# Antibody Fv against *Dyella psychrodurans* butyrate kinase: design review

The target is butyrate kinase from *Dyella psychrodurans*, an enzyme that reversibly transfers phosphate between ATP and butyrate. The 83 residues used here may be only one domain.

Target: MISIVLLINPGSSKIEKLEEAPELLERDGIVFSLRGGPRTPQPTGDRVWDPVAVYAPDELTEEEFQQLFEASRGRVQELNLKY

The site combines strand residues (Ile8, Asn9, Ser12, Ile30, Pro57), loop residues (Pro10, Gly11, Glu59, Leu60, Val76) and helical residues between Glu64 and Asn80. The helical part is largely polar and charged, with Glu64, Glu70, Arg73 and Arg75, but Leu68 and Ala71 offer nonpolar surface.

The binder is an antibody Fv with a heavy chain (HC) and a light chain (LC), each numbered sequentially from its first residue.

Starting design: VH: QVQLPESGPRLVKPSETLSLTCSVSGESISSSGHASTWIRQHPGKGLEWIGNIYPRLPTNYSPSLKTRLTISIDTSKNQFYLRLNSATAADTAVYYCARGNTGFTPSTGPYTTIAVWGQGTTVTVSS VL: DIVMTQSPLSLPVTPGEPASISCRSSQSLLISDGNSDLDWYLQKPGQSPQLLIYLASKRASGVPDRFSGSGSGTYFTLKISRVEAEDVGVYYCMQSLGPPITFGQGTKVEIK

Folding the sequences together gives this model.
């Protein structure tokens, strides 16, 4: 299982569990593209993590994606893990 | 100074579309990390969030209004808009546009504030 | 949706005395750095709301130091150390952790 992190906007994100991380996903009429992973984080305390794959709206440039990623880090713990 | 005058018809007939414009001055609405927000207040009642929009990102809508609601942005005019279809008397309220940042600092992490509010415009939905 | 509950809903005050308003959220407002994403707003009579406190405890620019916020997680307090006549109006707590953004019902502060 892979943790699929969908970054929607600075105030909104979703996490789903899938067996694979496709290049493109569609959810609620939005096309998301794979931007990072899947990669398995290091354990934190007594928690072991599934591999994490990060998605964002396909239309975003790399610069816009990096801004969304940084704005989402405080609400999405998977973005703050070590790999 | 950032200013956010709301404009649009003050009287709307039932079943028509309520349309408002927020004109932003003193800053760009395309600034990274800033949300453009609509909030309303029914007569004698508290504040109700309607939705917010970030440039080039999907809009957040209040679940109770989502089926009738469109929020849009025109960065070239430095304006953002509210459209609420099929208006009823229950939509009578003072409508505010507002702006704040979804900020991130190393010491505080992400936060969202609504630091700047328009003066509000009263919209009455009546025959 | 995160429900925000304020207490009291009406708060008559005597100028010069302290005042306290509480706000409770139906789920934790903690963010990853340990702060809580809770704002306080004041709407003076006939005016738009104005930001007083953000991140539960940080005063917005220009807000007098008689206003202070505290709390974490699900329970928050706004205190006014010495109420002044200009402090009358309706106080709202707000969470912006996730959509929908929600407000408390408001606490009407008025001179006794």
């Amino acid at each position: 299982m892979i943790s699929i992190v969908l970054l929607i906007n600075p105030g909104s994100s979703k996490i789903e569990k899938l067996e694979e991380a496709p290049e493109l996903l569609e959810r609620d009429g939005i096309v998301f593209s794979l931007r990072g992973g899947p990669r398995t984080p290091q354990p934190t305390g007594d928690r072991v993590w599934d591999p994490v794959a990060v998605y964002a709206p396909d239309e975003l440039t790399e610069e816009e994606f990096q801004q969304l990623f940084e704005a989402s880090r405080g609400r999405v713990q998977e973005l703050n893990l070590k790999y | 100074q950032v200013q956010l005058p709301e404009s649009g018809p003050r009287l709307v007939k039932p079943s028509e579309t309520l349309s408002l414009t927020c004109s932003v001055s003193g800053e760009s609405i395309s600034s990274s990390g800033h949300a453009s927000t609509w909030i309303r207040q029914h007569p004698g009642k508290g504040l109700e969030w309607i939705g917010n929009i970030y440039p080039r990102l999907p809009t957040n809508y209040s679940p109770s209004l989502k089926t009738r609601l469109t929020i849009s942005i025109d960065t070239s005019k430095n304006q953002f808009y509210l459209r609420l279809n099929s208006a009823t008397a229950a939509d009578t309220a003072v409508y505010y546009c507002a702006r704040g940042n979804t900020g991130f600092t190393p010491s505080t992490g992400p936060y969202t504030t609504i630091a700047v509010w328009g003066q509000g415009t009263t919209v009455t939905v009546s025959s | 949706d995160i429900v925000m509950t304020q207490s009291p809903l009406s708060l008559p005050v005597t100028p010069g005395e302290p005042a306290s308003i509480s706000c409770r959220s139906s789920q934790s407002l903690l963010i990853s750095d340990g702060n809580s994403d809770l704002d306080w707003y004041l709407q003076k009579p006939g005016q738009s709301p104005q930001l007083l406190i953000y991140l539960a405890s940080k005063r917005a620019s220009g807000v007098p130091d008689r206003f202070s916020g505290s709390g974490s997680g699900t329970y928050f307090t706004l205190k006014i150390s010495r109420v002044e006549a200009e402090d009358v109006g309706v106080y709202y707590c707000m969470q912006s952790l996730g959509p929908p953004i929600t407000f408390g019902q408001g606490t009407k502060v008025e001179i006794k």

Every structure and every outcome in this document is a computational prediction, not an experimental measurement. The model could not place the starting design reliably on the target, so its contacts were unknown. "The parent" always means the best design so far.

## HC Tyr54→Asn

Tyr54 sits in CDR-H2. This substitution exchanged a large aromatic side chain for a small polar amide. What the tyrosine touched could not be read from the parent's uncertain pose.

The mutant scored below the parent, which was kept. Its own pose was no clearer, so contacts cannot explain the result; loss of the aromatic ring is a plausible cause.

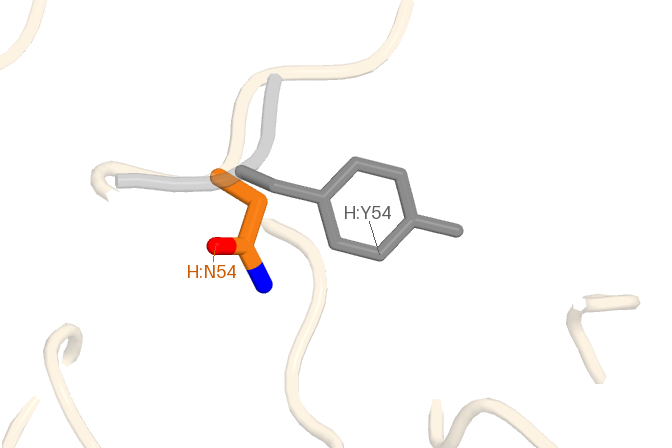
HC Tyr54→Asn, with the old side chain gray and the new one orange; target residues would be blue, but none is close enough to be drawn. These views use one predicted model apiece and draw its polar contacts as dashes; the discussion ignores those that don't recur across predictions.

## LC Ile31→Gln

Ile31 is in CDR-L1. Glutamine kept a similar length but replaced a greasy side chain with a polar one. The parent again gave no dependable contacts here.

The calculation saw essentially no difference, and the parent stayed. With the mutant's placement also unreliable, the most that can be inferred is that this position tolerates a change in polarity.

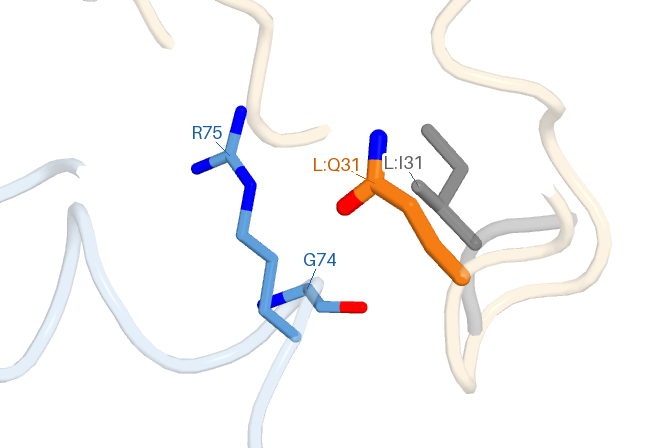
LC Ile31→Gln, drawn with target Gly74 and Arg75.

## HC Arg56→Tyr

This CDR-H2 substitution traded a flexible, positively charged side chain for an aromatic, uncharged one. The arginine's partners were not yet known.

The mutant was disfavored by the calculation, and the parent was retained. No trustworthy contacts emerged, though the lost positive charge may have mattered on a target surface that carries several glutamates.

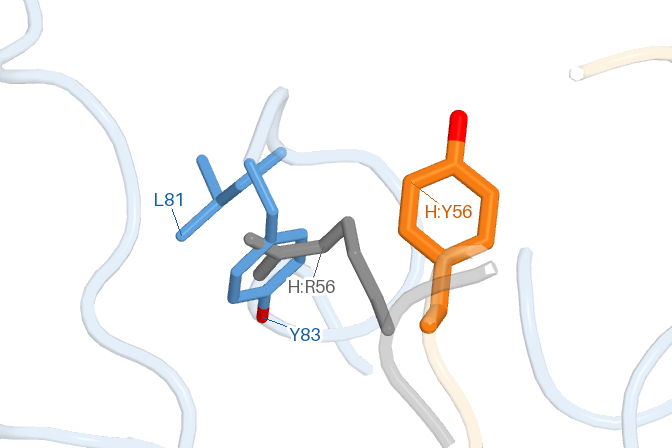
HC Arg56→Tyr, drawn with target Leu81 and Tyr83.

## HC Tyr54→Leu

Position 54 was revisited, this time with a side chain that stays nonpolar but has neither ring nor hydroxyl. The tyrosine's contacts were still unresolved.

Leucine, too, scored below the parent, which remained in place. The pose offered no explanation, but with asparagine also falling short, the tyrosine's aromatic character probably counts for more than nonpolarity alone.

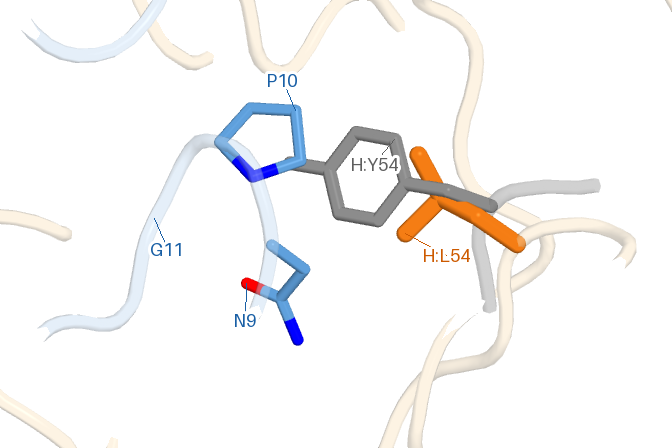
HC Tyr54→Leu, drawn with target Asn9, Pro10 and Gly11.

## LC Leu97→Tyr

Leu97 lies in CDR-L3. The substitution replaced an aliphatic side chain with a larger aromatic one carrying a hydroxyl. The parent's contacts at this point were undefined.

The two designs ranked about level, so the parent was kept. Neither pose was firm enough to show why.

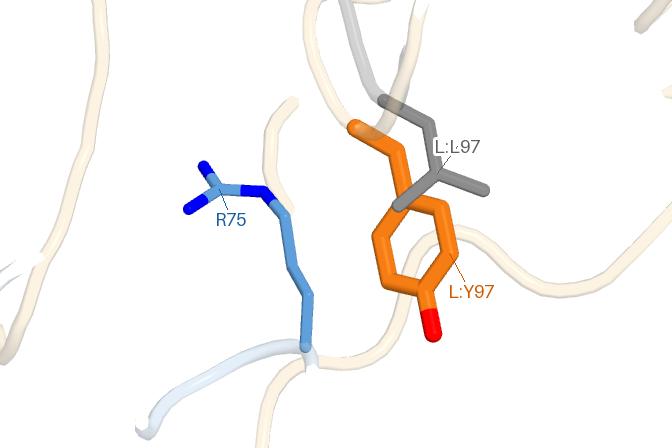
LC Leu97→Tyr, drawn with target Arg75.

## HC Tyr111→Trp with HC Thr112→Tyr

Both substitutions fell in CDR-H3 and both added aromatic bulk. Neither original residue had a dependable contact in the model.

The double mutant was neither favored nor disfavored, and the parent carried on. The uncertain poses leave open whether the two changes were each neutral or offset one another.

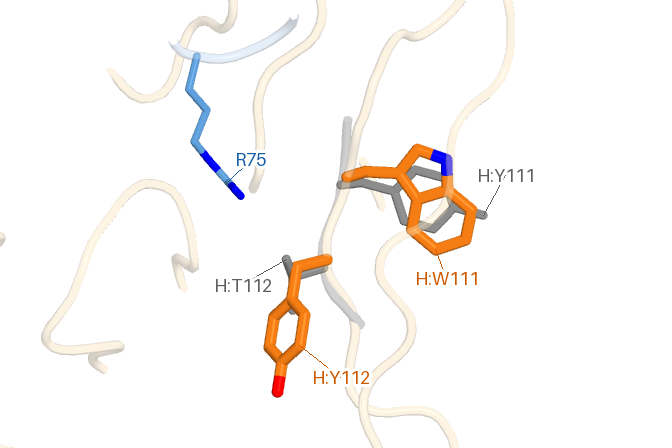
HC Tyr111→Trp and HC Thr112→Tyr, drawn with target Arg75.

## HC Leu57→Lys

Leu57 is another CDR-H2 residue. Lysine exchanged its compact nonpolar side chain for a long, positively charged one. The leucine's surroundings were not resolved.

The calculation disfavored the mutant, so the parent was unchanged. Contacts were again unavailable, but a charge is costly to bury if this position faces nonpolar surface.

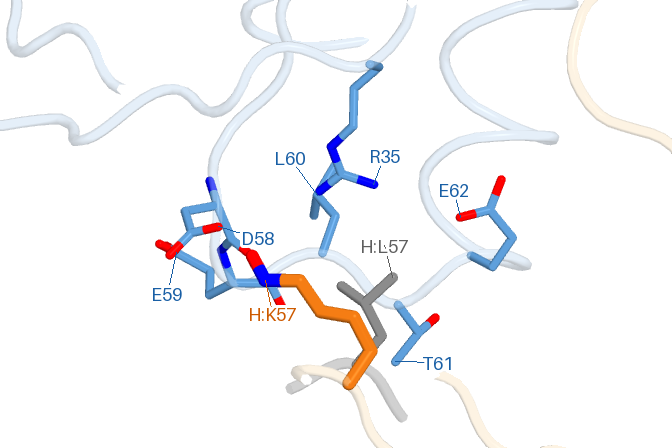
HC Leu57→Lys, drawn with target Arg35, Asp58, Glu59, Leu60, Thr61 and Glu62.

## LC Ser32→Val

Ser32 neighbors Ile31 in CDR-L1. The substitution replaced a small hydroxyl-bearing side chain with a branched aliphatic one of modest size. The serine's contacts were unknown.

The mutant scored far above the parent and became the new parent. It also had a confident pose, in which LC Val32 packed on target Gly74, Arg75 and Gln77 and shared a backbone-to-backbone hydrogen bond with Gly74. Valine's extra nonpolar surface probably helped, although the missing earlier pose prevents a contact-by-contact comparison.

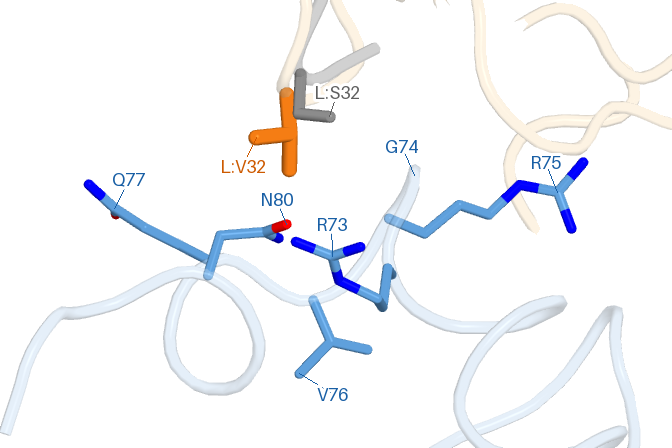
LC Ser32→Val, drawn with target Arg73, Gly74, Arg75, Val76, Gln77 and Asn80.

## HC Gly33→Val

Gly33 is in CDR-H1 and, in the now readable parent, had no steady contact with the target. Valine gave the position a side chain.

The mutant tied with the parent, which was kept. HC Val33 did pack on target Pro10, Gln67 and Ala71, but HC Arg56 lost its hydrogen bond to the backbone of Glu59. The gain and the loss may have roughly cancelled.

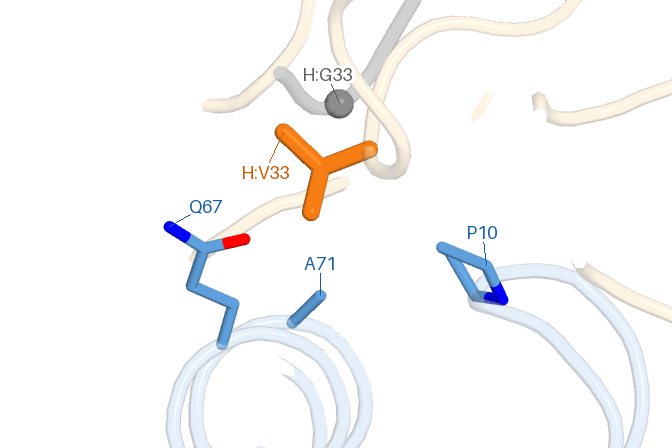
HC Gly33→Val, drawn with target Pro10, Gln67 and Ala71.

## HC Arg56→Gln with HC Pro110→Glu

In the parent, HC Arg56 formed a salt bridge with target Glu64, packed on it, and hydrogen-bonded to the backbone of Glu59. HC Pro110, in CDR-H3, packed on Ala71. The pair of substitutions removed a positive charge and introduced a negative one.

This double mutant scored far below the parent, which stayed, and the confident pose disappeared. Losing the charge opposite Glu64 likely contributed, but the drop cannot be divided between the two changes.

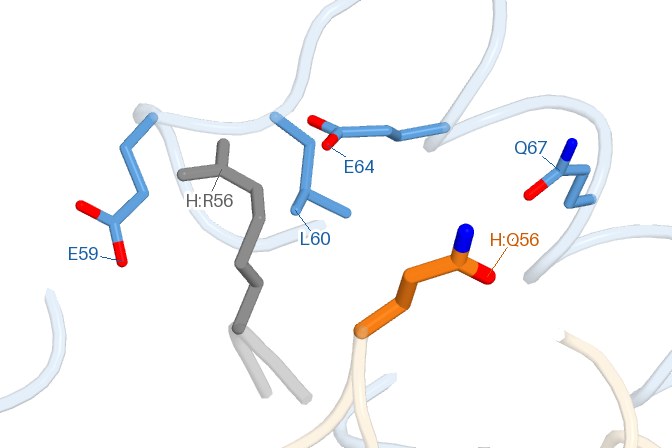
HC Arg56→Gln, drawn with target Glu59, Leu60, Glu64 and Gln67.

## HC Tyr54→Thr with HC Asn60→Lys

HC Tyr54 packed on target Asn9 and Pro10, while HC Asn60, also in CDR-H2, hydrogen-bonded to Asn9. Threonine shortened the first side chain; lysine lengthened and charged the second.

The calculation strongly disfavored the combination. The parent was kept, and the mutant had no reliable pose. Loss of the tyrosine ring fits the earlier results at position 54, but the lysine's share is unknown.

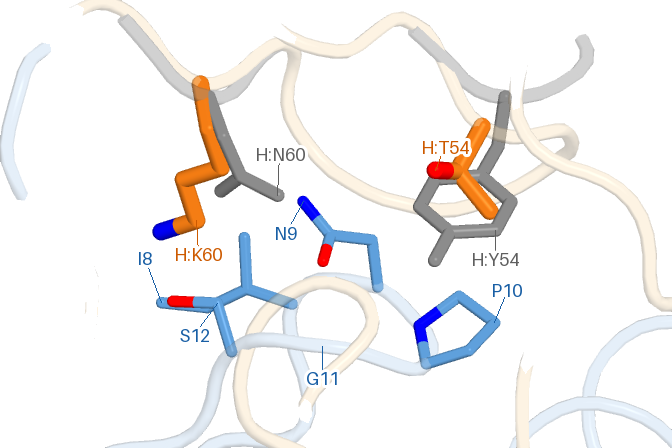
HC Tyr54→Thr and HC Asn60→Lys, drawn with target Ile8, Asn9, Pro10, Gly11 and Ser12.

## HC Leu57→Phe

HC Leu57 could now be seen packing on target Asn9, Leu60 and Leu68. Phenylalanine kept the position nonpolar and made it larger and aromatic.

The mutant was favored by the calculation and became the new parent. HC Phe57 kept all three contacts and added Pro10, and HC Tyr54 now also packed on Gly11. HC Arg56 gave up its hydrogen bond to the Glu59 backbone. The broader nonpolar contact presumably outweighed that loss.

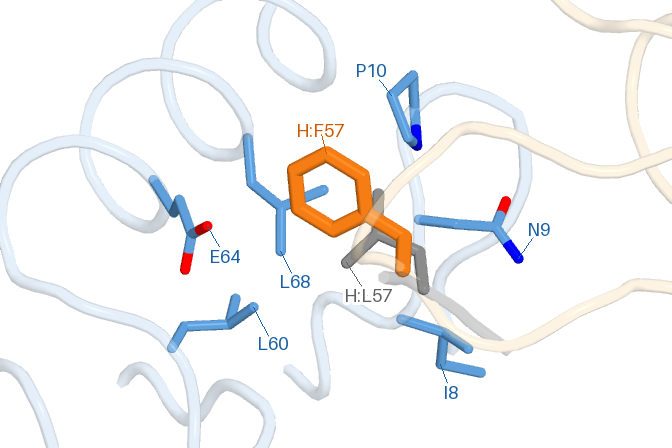
HC Leu57→Phe, drawn with target Ile8, Asn9, Pro10, Leu60, Glu64 and Leu68.

## HC Phe57→Val

The same position was changed again, from the phenylalanine that packed on target Asn9, Pro10, Leu60 and Leu68 to a much smaller aliphatic side chain.

Valine scored far below the parent, which was retained. It reached only Asn9 and Leu60. Elsewhere, HC Arg56 regained its hydrogen bond to the Glu59 backbone, HC Asn60 gained one to Ser12, and HC Thr102 packed on Pro10, while HC Tyr54 lost Gly11 and HC Pro58 lost Pro57. Valine is probably too small to fill the space, and the new polar contacts did not make up for it.

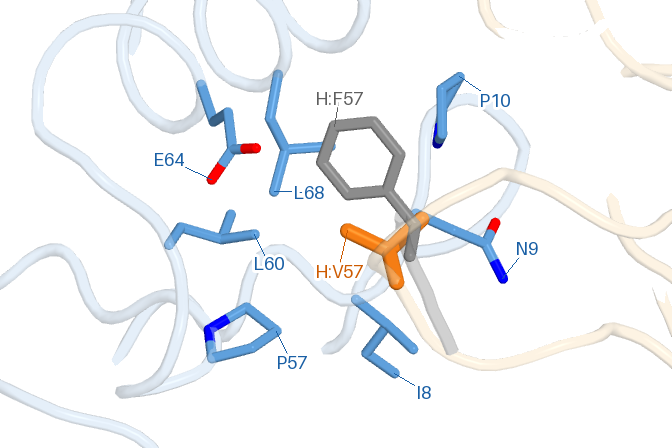
HC Phe57→Val, drawn with target Ile8, Asn9, Pro10, Pro57, Leu60, Glu64 and Leu68.

## HC Tyr54→Lys with LC Ile31→Tyr

HC Tyr54 packed on target Asn9, Pro10 and Gly11; LC Ile31 made only marginal contact with Gly74 and Arg75. One substitution replaced an aromatic residue with a charged one, and the other introduced an aromatic residue.

The double mutant fell far below the parent, which was kept, and no dependable pose remained. Replacing the tyrosine is the likelier cause given its established contacts, but LC Tyr31 was not tested alone.

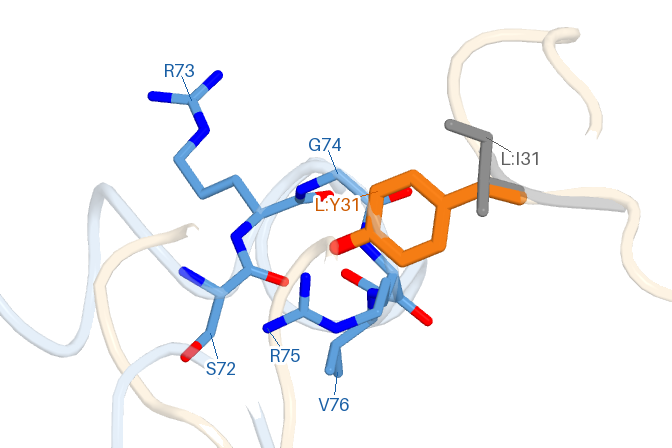
LC Ile31→Tyr, drawn with target Ser72, Arg73, Gly74, Arg75 and Val76.

## HC Gly33→Val with HC Asn60→Ser

HC Gly33 still had no steady contact, and HC Asn60 hydrogen-bonded to target Asn9. Valine returned at position 33, now alongside HC Phe57, while serine offered a shorter polar side chain at position 60.

The pair scored above the parent and was carried forward. HC Val33 packed on Pro10, Gln67 and Ala71, and HC Ser60 preserved the hydrogen bond to Asn9. HC Tyr54 exchanged its packing on Gly11 for a hydrogen bond to that residue's backbone. Added nonpolar contact at position 33 may have helped, but the substitutions were not separated on this parent.

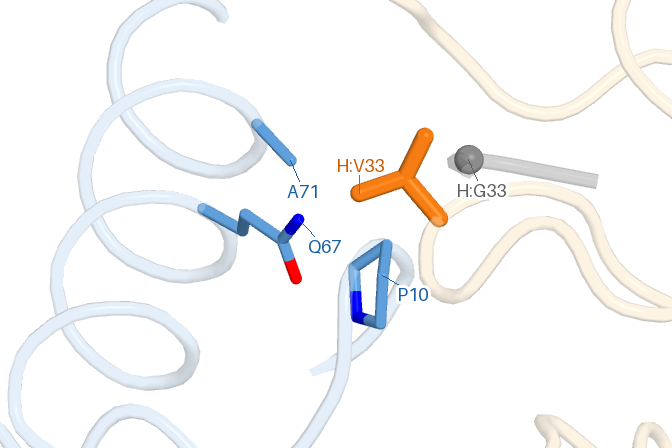
HC Gly33→Val, drawn with target Pro10, Gln67 and Ala71.

## HC Phe57→Val, on the Val33/Ser60 parent

Valine was tried again in the new background. HC Phe57 still packed on target Asn9, Pro10, Leu60 and Leu68.

The mutant was disfavored once more, and the parent stood. Valine kept Asn9 and Leu60 but lost Pro10 and Leu68, and HC Tyr54 lost its hydrogen bond to the Gly11 backbone. New hydrogen bonds from HC Arg56 to the Glu59 backbone and from the LC Leu97 backbone to Arg75 did not compensate. Insufficient size again seems the simplest reading.

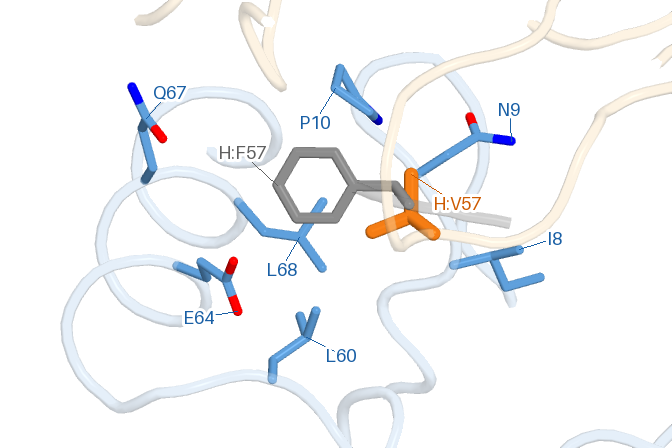
HC Phe57→Val in the later parent, drawn with target Ile8, Asn9, Pro10, Leu60, Glu64, Gln67 and Leu68.

## The best design

The best design carried LC Val32, HC Phe57, HC Val33 and HC Ser60. It scored far above the starting design, with a confident predicted interface.

Final design: VH: QVQLPESGPRLVKPSETLSLTCSVSGESISSSVHASTWIRQHPGKGLEWIGNIYPRFPTSYSPSLKTRLTISIDTSKNQFYLRLNSATAADTAVYYCARGNTGFTPSTGPYTTIAVWGQGTTVTVSS VL: DIVMTQSPLSLPVTPGEPASISCRSSQSLLIVDGNSDLDWYLQKPGQSPQLLIYLASKRASGVPDRFSGSGSGTYFTLKISRVEAEDVGVYYCMQSLGPPITFGQGTKVEIK

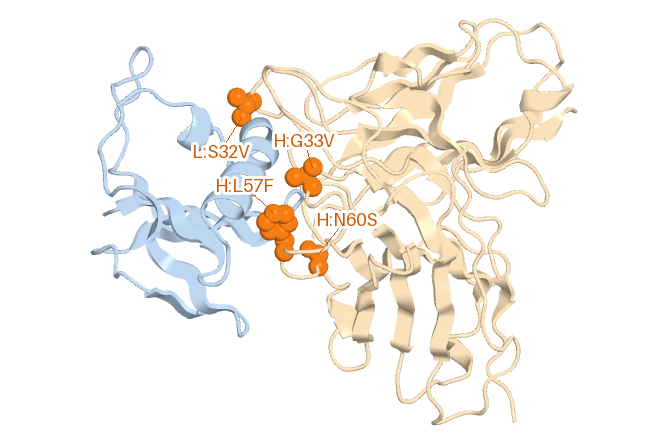
The whole final complex, with the target pale blue, the binder pale orange and the side chains that differ from the start shown as orange spheres.

## What this target wants from a binder

The predictions favor a CDR-H2 that covers the surface around target Asn9, Pro10, Leu60 and Leu68. At HC 57 they favor a large nonpolar side chain: phenylalanine ranked above leucine, lysine ranked below leucine, and valine twice ranked below phenylalanine. HC 54 favors tyrosine. Asparagine and leucine each scored lower alone, and threonine and lysine did so within pairs.

HC 56 favors arginine, which faces Glu64. Tyrosine lost alone; glutamine lost alongside HC Glu110, so the case for keeping HC Pro110 on Ala71 is weaker. HC 60 appears to suit a small polar residue that can reach Asn9. Serine did well only as part of a pair, and lysine failed only as part of one. Valine at HC 33 adds contact with Pro10, Gln67 and Ala71, but was neutral when tested alone.

On the light chain, the clearest preference is for valine over serine at LC 32, against Gly74, Arg75 and Gln77. LC Asp37 forms a modelled salt bridge with Arg75 and looks worth keeping, although it was never varied. LC 31 tolerated glutamine and LC 97 tolerated tyrosine, so these positions appear less demanding, with the caveat that both were tested before a confident pose existed.

Overall, the predictions advise against shrinking HC 57, removing the aromatic ring at HC 54, or giving up the positive charge at HC 56. New hydrogen bonds elsewhere did not rescue the loss of nonpolar contact at HC 57.